# Editing an antibody against a DUF2555 domain-containing protein

The target is a DUF2555 domain-containing protein from Prochlorococcus; the sequence shown may be one domain of it.

Target sequence: MKFISENQISAELVNSFDEEMTIELAKRLEEDNYNTPFDGLKDWHLLRALAINRPELTTNYIHLLDQEPFDEN

Starting antibody, variable domains only, numbered sequentially along each chain (H: heavy, L: light): VH: QVQLVESGGGLVKPGGSLRLSCAASGFTLGDHWTSWVRQAPGKGLEWVGRINLKKNGGTTDYAAPVKGRFTFSRDDSKNTLYLQMSSLKTEDTALYYCTTQSFKPGRPPTIKSYWGQGTLVTVSS VL: DIQMTQSPSSLSASVGDRVTITCRASQSIDKGLNWYQQKPGKAPKFLIYAASTLAGGVPSRFRGSGSGTDFTLTISSLQPEDFATYYCQQIYTVRWTFGQGTKVEIK

The predicted pose of the binder on its target:
Amino acid sequence: MKFISENQISAELVNSFDEEMTIELAKRLEEDNYNTPFDGLKDWHLLRALAINRPELTTNYIHLLDQEPFDEN
Amino acid sequence: QVQLVESGGGLVKPGGSLRLSCAASGFTLGDHWTSWVRQAPGKGLEWVGRINLKKNGGTTDYAAPVKGRFTFSRDDSKNTLYLQMSSLKTEDTALYYCTTQSFKPGRPPTIKSYWGQGTLVTVSS
Amino acid sequence: DIQMTQSPSSLSASVGDRVTITCRASQSIDKGLNWYQQKPGKAPKFLIYAASTLAGGVPSRFRGSGSGTDFTLTISSLQPEDFATYYCQQIYTVRWTFGQGTKVEIK
Repeated sequence: MKFISENQISAELVNSFDEEMTIELAKRLEEDNYNTPFDGLKDWHLLRALAINRPELTTNYIHLLDQEPFDEN
Repeated sequence: QVQLVESGGGLVKPGGSLRLSCAASGFTLGDHWTSWVRQAPGKGLEWVGRINLKKNGGTTDYAAPVKGRFTFSRDDSKNTLYLQMSSLKTEDTALYYCTTQSFKPGRPPTIKSYWGQGTLVTVSS
Repeated sequence: DIQMTQSPSSLSASVGDRVTITCRASQSIDKGLNWYQQKPGKAPKFLIYAASTLAGGVPSRFRGSGSGTDFTLTISSLQPEDFATYYCQQIYTVRWTFGQGTKVEIK
């Protein structure tokens, strides 16, 4: 199984994404019902990597990366 | 101000029952995974279980030592999580914490962790 | 379940010392590791998440590092308020597990 983390987001993984995979990623981030918060953090960084390297896939999902700044602590 | 307050601890005999409460303020409890973690006197932290978000049906997971004896429930109108304990054993003696940990998407993305101060359960004959 | 083993179980140090605590997972947990500080009679205080990211309000003398199975918490210059017990916690799976704790005592 391919794990997605800050240290394991490879060009290989990013280049393997298609529109359907990106829709599912965005859906997981939108729903925000992850089993662990670590999974949410991993998906966020993957979407960010896609936005940088495959912007054609992420045009409609940038709002998931640019939410209001966290204002606590 | 996010706050979690546990209550309901006390002294109980083996085989007995007790209900703990975790009252939340400053956020909606049913929108987050919430866990119970316990700490026996002089010992480390031990996960007891967790309850899922309201929108996911409030499903629960329990640690093996307590499965079948402990039951979580949530009253959304009171923003309160309950831990019903039954068939209590001396090894259940611990300070019981209610805690939540959540992913916060933002710039930068973060993980937040909130804990109550705990409520003490003593199981002794 | 994933076993978390901390080392050492206790240590003695002086104010100003550099302190290193390690945590080893029984299988890879990527960067799914938190660190907590706990003082007697208090709830655990969230220090570090995702192995290396400081929680809000945590002093920069605390540093986390590692990935996979081996993780380190370092305090670069120990302060009086840092004498406490430290726990690692894996959050890679839904069934959280904690290290047994490392007590940092005044020498």

Every structure and every change in binding described here comes from a structure prediction model's view of the interface; nothing was measured in the lab.

## Trial 1: P to Y at position H:109

The swap is P to Y at position H:109, in CDR-H3, with the starting design as the baseline. It is predicted to weaken binding severely. In the baseline, H:P109 packs against the target's L41 and W44. The model cannot place the mutant's tyrosine with confidence, so its contacts are unknown. One likely reason is size: tyrosine is much bulkier than proline, and this spot is already in contact with two large target side chains. The baseline stands.

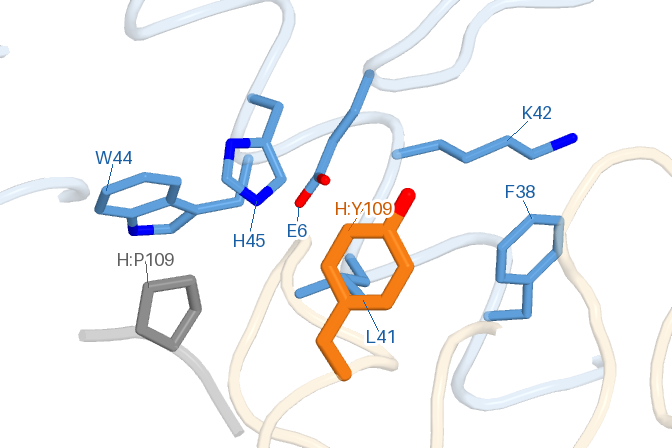
P to Y at position H:109, with the old side chain gray, the new one orange and the target's residues, including L41 and W44, blue. Throughout, dashed lines are the polar contacts of just the one model drawn; only those that persist from model to model count as bonds in the text.

## Trial 2: R to K at position H:107 and P to Y at position H:109

This mutant pairs R to K at position H:107 with P to Y at position H:109, both in CDR-H3. Computed binding goes down, again by a large margin. H:R107 starts with a salt bridge to the target's D66, and H:P109 packs on L41 and W44. Neither new side chain is placed reliably. Lysine keeps the positive charge, so charge alone doesn't explain the loss; the tyrosine already fared as badly by itself, and the lysine's share can't be separated. The baseline is unchanged.

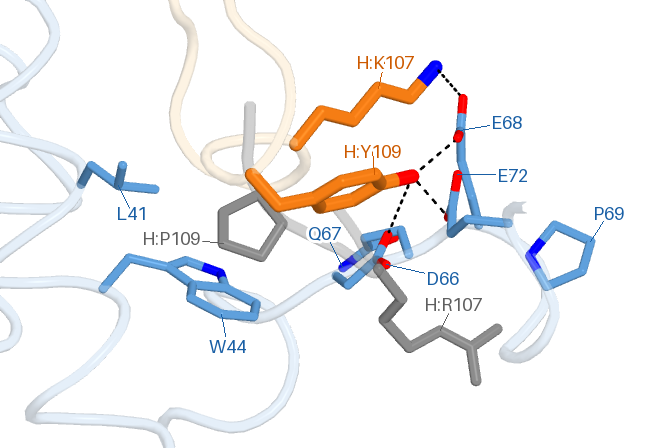
R to K at position H:107 and P to Y at position H:109, near the target's L41, W44 and D66.

## Trial 3: D to Y at position L:30 and Y to L at position L:92

On the light chain, D to Y at position L:30 (CDR-L1) is combined with Y to L at position L:92 (CDR-L3). The pair is expected to reduce affinity. Both original residues lean on the target's F38. In the mutant, neither replacement has a dependable position, so the contacts can't say which swap does the harm. The baseline remains the starting design.

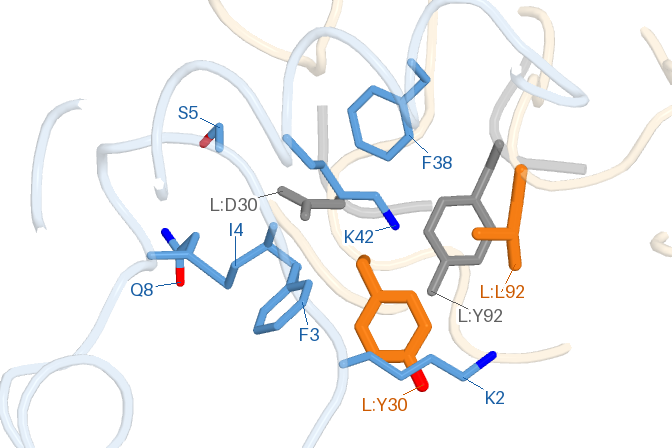
D to Y at position L:30 and Y to L at position L:92, around the target's F38 and K42.

## Trial 4: R to N at position H:50 and Y to L at position L:92

Here R to N at position H:50, in CDR-H2, joins Y to L at position L:92. Predicted affinity stays about level. H:R50 hydrogen-bonds to the backbone of the target's N35; the shorter asparagine makes no lasting contact. L:L92 still packs on F38, as the tyrosine did. Elsewhere, H:K112 picks up a salt bridge with the target's E72 while H:P105 loses its packing on Q67. These gains and losses may offset one another. With no clear improvement, the mutant is not carried forward.

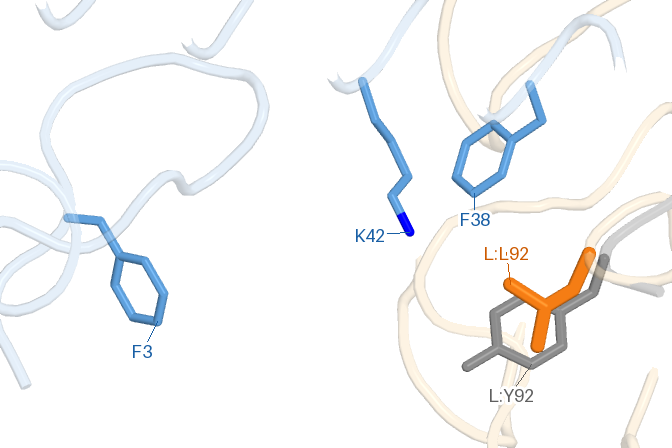
Y to L at position L:92, beside the target's F38.

## Trial 5: P to F at position H:105 and G to M at position L:32

The swaps are P to F at position H:105 in CDR-H3 and G to M at position L:32 in CDR-L1. Together they are predicted to weaken binding by a wide margin. H:P105 packs on the target's Q67, and L:G32 only grazes F38. Neither new side chain settles into a position the model trusts. Both are much larger than what they replace, so crowding is a plausible cause, but the two effects are not separated. The baseline holds.

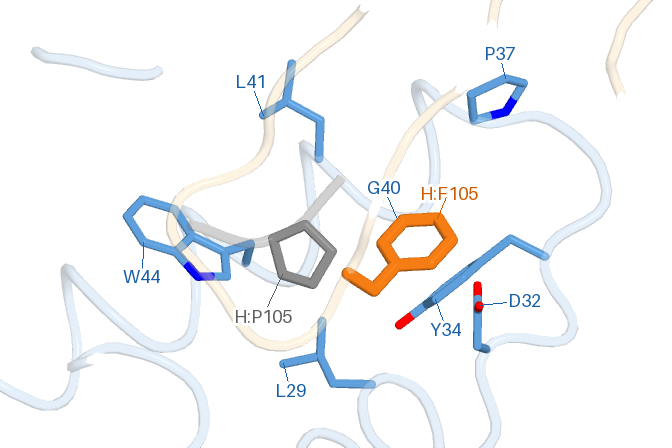
P to F at position H:105, with the target's Y34, L41 and W44 among the residues drawn.

## Trial 6: R to N at position H:50 and I to L at position L:91

R to N at position H:50 returns, now with I to L at position L:91 in CDR-L3. Computed binding barely moves. The asparagine again loses the bond to N35's backbone. L:I91 begins with a backbone hydrogen bond to the target's T36 and packing on F38; L:L91 packs on P37 instead, and neighboring L:Y92 lets go of F38. The contacts suggest a loss that the prediction doesn't show, and they don't explain why. The baseline stays put.

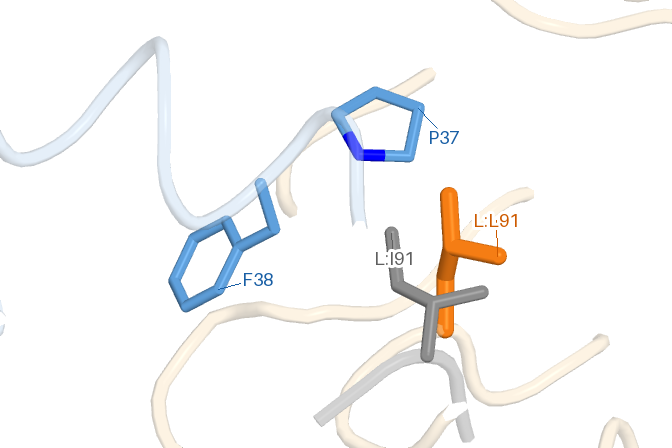
I to L at position L:91, near the target's P37 and F38.

## Trial 7: G to T at position H:106 and G to Y at position L:32

Two glycines change: G to T at position H:106 in CDR-H3 and G to Y at position L:32 in CDR-L1. The mutant is expected to bind less tightly. H:G106 lies close to the target's W44, L65, Q67 and E68 without firm contact, and L:G32 just brushes F38. Both replacements are modelled without confidence. Added bulk may be poorly tolerated at one site or both. The baseline is kept.

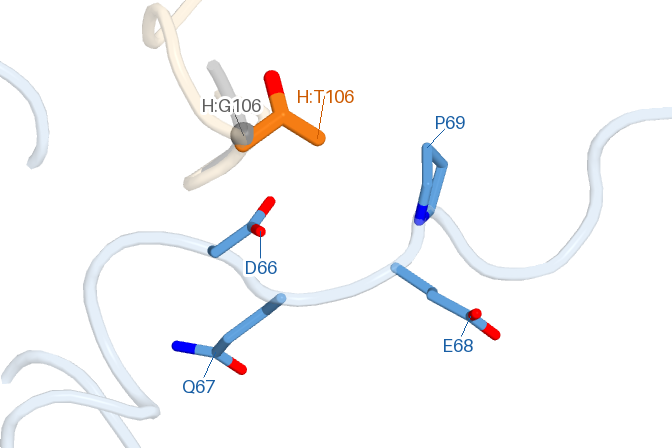
G to T at position H:106, near the target's D66, Q67 and E68.

## Trial 8: T to V at position H:110 and Y to F at position L:92

This mutant carries T to V at position H:110 in CDR-H3 and Y to F at position L:92 in CDR-L3. It is predicted to strengthen binding, and it becomes the new baseline. H:T110 has no stable target contact, and H:V110 merely skims F70. L:F92 keeps the packing on F38 while shedding tyrosine's polar hydroxyl, which may suit that greasy neighbor. H:K55 loses its hydrogen bond to the backbone of E31. Which swap matters more is not settled here.

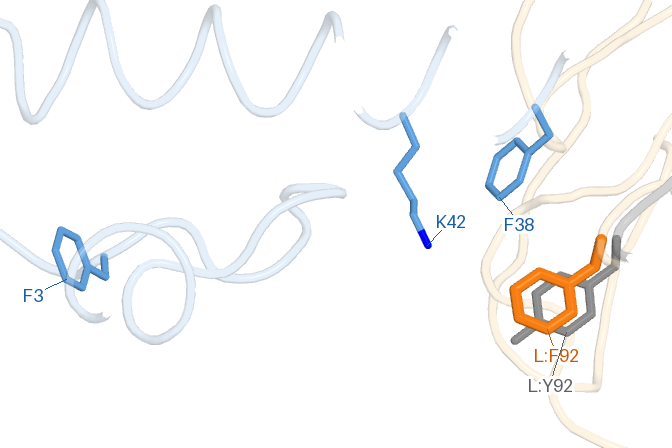
Y to F at position L:92, beside the target's F38 and K42.

## Trial 9: P to A at position H:105 and W to Y at position L:96

Next come P to A at position H:105 in CDR-H3 and W to Y at position L:96 in CDR-L3. Computed binding goes up, and this mutant takes over as the baseline. H:A105 still packs on the target's Q67 and adds a backbone-to-backbone hydrogen bond with it. L:W96 had packed on T36 and P37, which L:Y96 touches only lightly. Nearby, H:Q101 now packs on P37 and H:G106 gains a backbone hydrogen bond to W44, though H:R107 sits close to the target's R48, like charge near like. The new H3 contacts may outweigh the lighter touch at L:96, but the swaps were not tested apart.

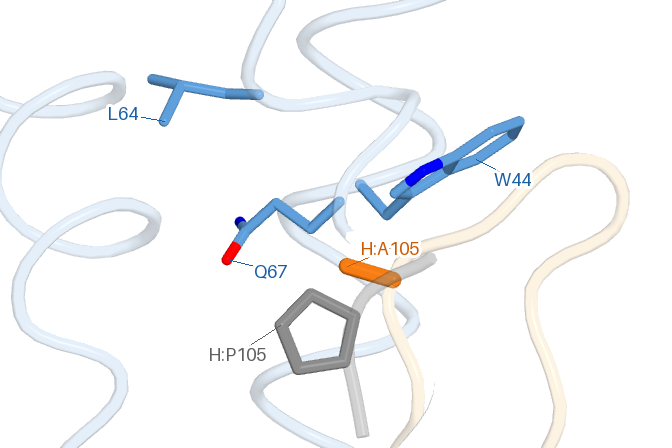
P to A at position H:105, near the target's W44, L64 and Q67.

## Trial 10: V to T at position H:110

The single swap V to T at position H:110 restores the starting residue. It is predicted to leave affinity essentially unchanged. Neither side chain holds a lasting target contact, which fits the flat result. H:K55 regains its bond to E31's backbone, while H:A105 loses its packing on Q67. This hints that the gain in Trial 8 came mostly from L:F92, although the background has since changed. The baseline keeps valine.

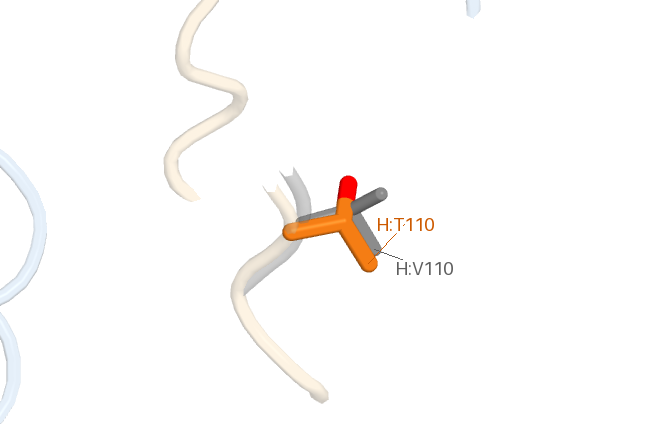
V to T at position H:110, with no target residue close enough to be drawn.

## Trial 11: W to N at position H:33 and F to Y at position H:103

W to N at position H:33 (CDR-H1) is paired with F to Y at position H:103 (CDR-H3). The result is a large predicted loss of binding. H:W33 packs on the target's Y34, N35, T36 and P37 and hydrogen-bonds to N35's backbone; H:N33 only grazes N35 and P37. H:Y103 keeps phenylalanine's packing on P37, G40 and L41. Losing the broad aromatic surface at H:33 is the likelier culprit, though the pair was not split. Backbone bonds from H:A105 to Q67 and H:G106 to W44 also vanish. The baseline stands.

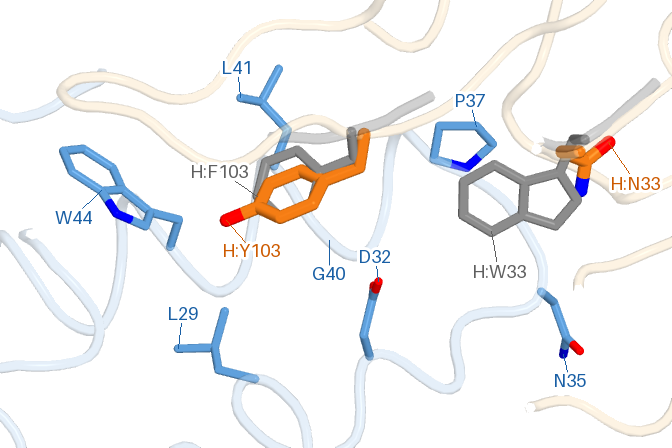
W to N at position H:33 and F to Y at position H:103, near the target's N35, P37 and L41.

## Trial 12: N to Y at position H:56

N to Y at position H:56, in CDR-H2, is tested alone. It is expected to reduce affinity sharply. H:N56 hydrogen-bonds to the backbone of the target's N33 and Y34 and packs on N33. H:Y56 bonds to the backbone of E31, D32 and N33 and packs on D32 and N33, so it looks at least as well connected. H:A105 does lose its backbone bond with Q67, but the contacts don't account for so large a drop. The baseline is retained.

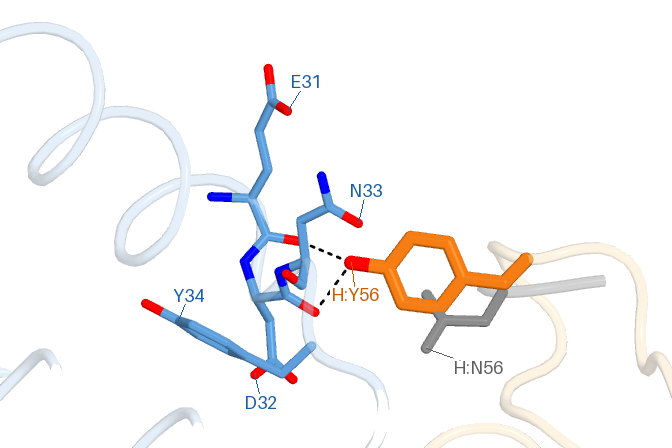
N to Y at position H:56, along the target's E31, D32, N33 and Y34.

## Trial 13: I to T at position L:29 and D to I at position L:30

Two neighbors in CDR-L1 change: I to T at position L:29 and D to I at position L:30. Binding is predicted to weaken. L:29 only brushes F38 before and after. L:D30 packs on F38 and forms a salt bridge with the target's K42; L:I30 packs on F38 and S5 but, being uncharged, cannot keep that bridge. This is a reasonable explanation, though not an isolated one. L:Y49 also loses its packing on L41. The baseline does not change.

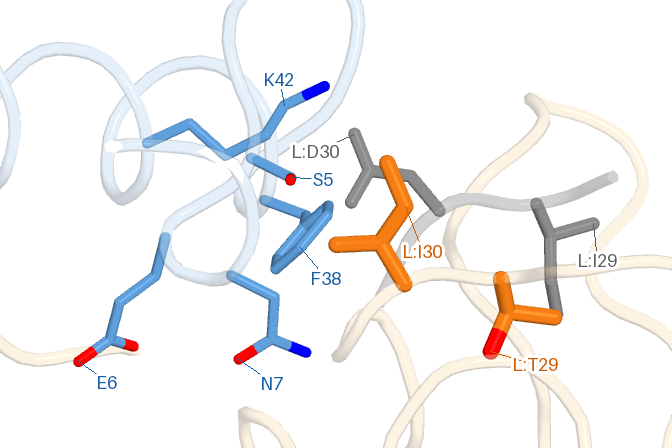
I to T at position L:29 and D to I at position L:30, near the target's S5, F38 and K42.

## Trial 14: R to N at position H:107

A lone swap, R to N at position H:107 in CDR-H3, is predicted to strengthen binding and sets a new baseline. H:R107 has a salt bridge with the target's D66 and packs on L65 and D66, but it also sits near the positively charged R48. H:N107 gives up the salt bridge and packs on W44 and D66. Relief from the repulsion with R48 probably helps. H:K55 regains its bond to E31's backbone, while H:N56 stops packing on N33.

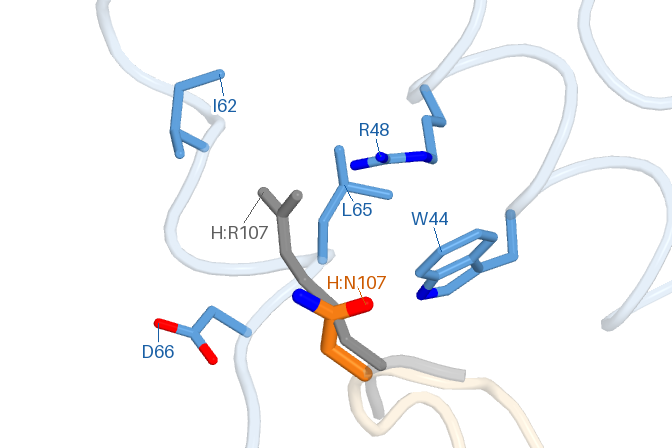
R to N at position H:107, near the target's W44, R48 and D66.

## Trial 15: A to H at position H:105 and K to Y at position H:112

The swaps are A to H at position H:105 and K to Y at position H:112, both in CDR-H3. Computed binding goes down. H:A105 packs on the target's Q67; H:H105 hydrogen-bonds to Q67 and packs on W44. H:K112 has no stable contact, whereas H:Y112 packs on F70. The mutant gains contacts yet is expected to bind less well, and the contacts don't reveal why. The baseline from Trial 14 stays.

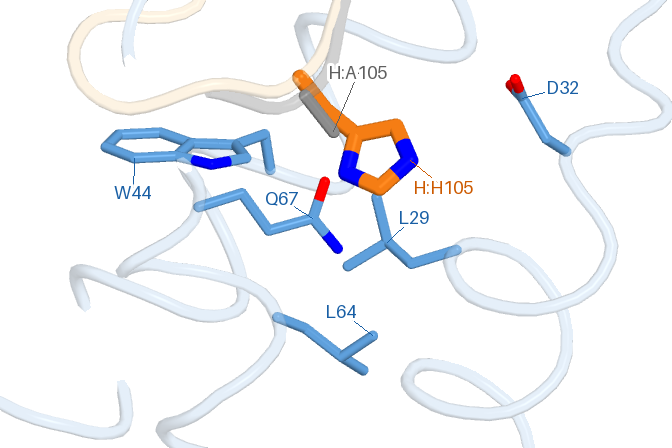
A to H at position H:105, near the target's W44 and Q67.

## The final design

The overall best is the Trial 14 mutant, which differs from the start by P to A at H:105, R to N at H:107, T to V at H:110, Y to F at L:92 and W to Y at L:96. Its predicted improvement over the start is large.

Final antibody, variable domains: VH: QVQLVESGGGLVKPGGSLRLSCAASGFTLGDHWTSWVRQAPGKGLEWVGRINLKKNGGTTDYAAPVKGRFTFSRDDSKNTLYLQMSSLKTEDTALYYCTTQSFKAGNPPVIKSYWGQGTLVTVSS VL: DIQMTQSPSSLSASVGDRVTITCRASQSIDKGLNWYQQKPGKAPKFLIYAASTLAGGVPSRFRGSGSGTDFTLTISSLQPEDFATYYCQQIFTVRYTFGQGTKVEIK

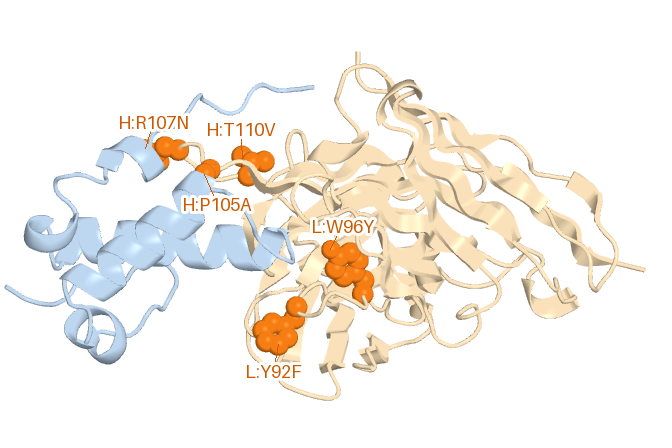
The whole final complex, with the target pale blue, the binder pale orange and the side chains that differ from the start as orange spheres.

## What this target wants from a binder

The predictions favor a heavy chain that grips two stretches of the target. Along E31 to P37, H:W33 offers broad aromatic packing, and H:N56 and H:K55 hydrogen-bond to the target's backbone. Keep asparagine at H:56, since tyrosine alone is costly there; tryptophan at H:33 looks important, though it was changed only alongside H:103. H:R50 seems more negotiable: asparagine was tolerated twice, each time with a light-chain swap.

Around P37, L41 and W44, CDR-H3 supplies nonpolar packing through H:F103 and H:P109. Avoid tyrosine at H:109. At H:105, small alanine appears in a better design, while phenylalanine and histidine appear in worse ones, always with a partner swap. At H:107, uncharged asparagine is favored over arginine near the target's R48. Glycine at H:106 and L:32 is the cautious choice, because larger residues appear only in weaker combinations.

The light chain's main landmark is F38. Phenylalanine at L:92 seems to suit it, and aspartate at L:30 is worth keeping, with K42 nearby, though neither was tested alone. H:110 matters little. Above all, more contacts do not guarantee better predicted binding, as H:Y56 shows.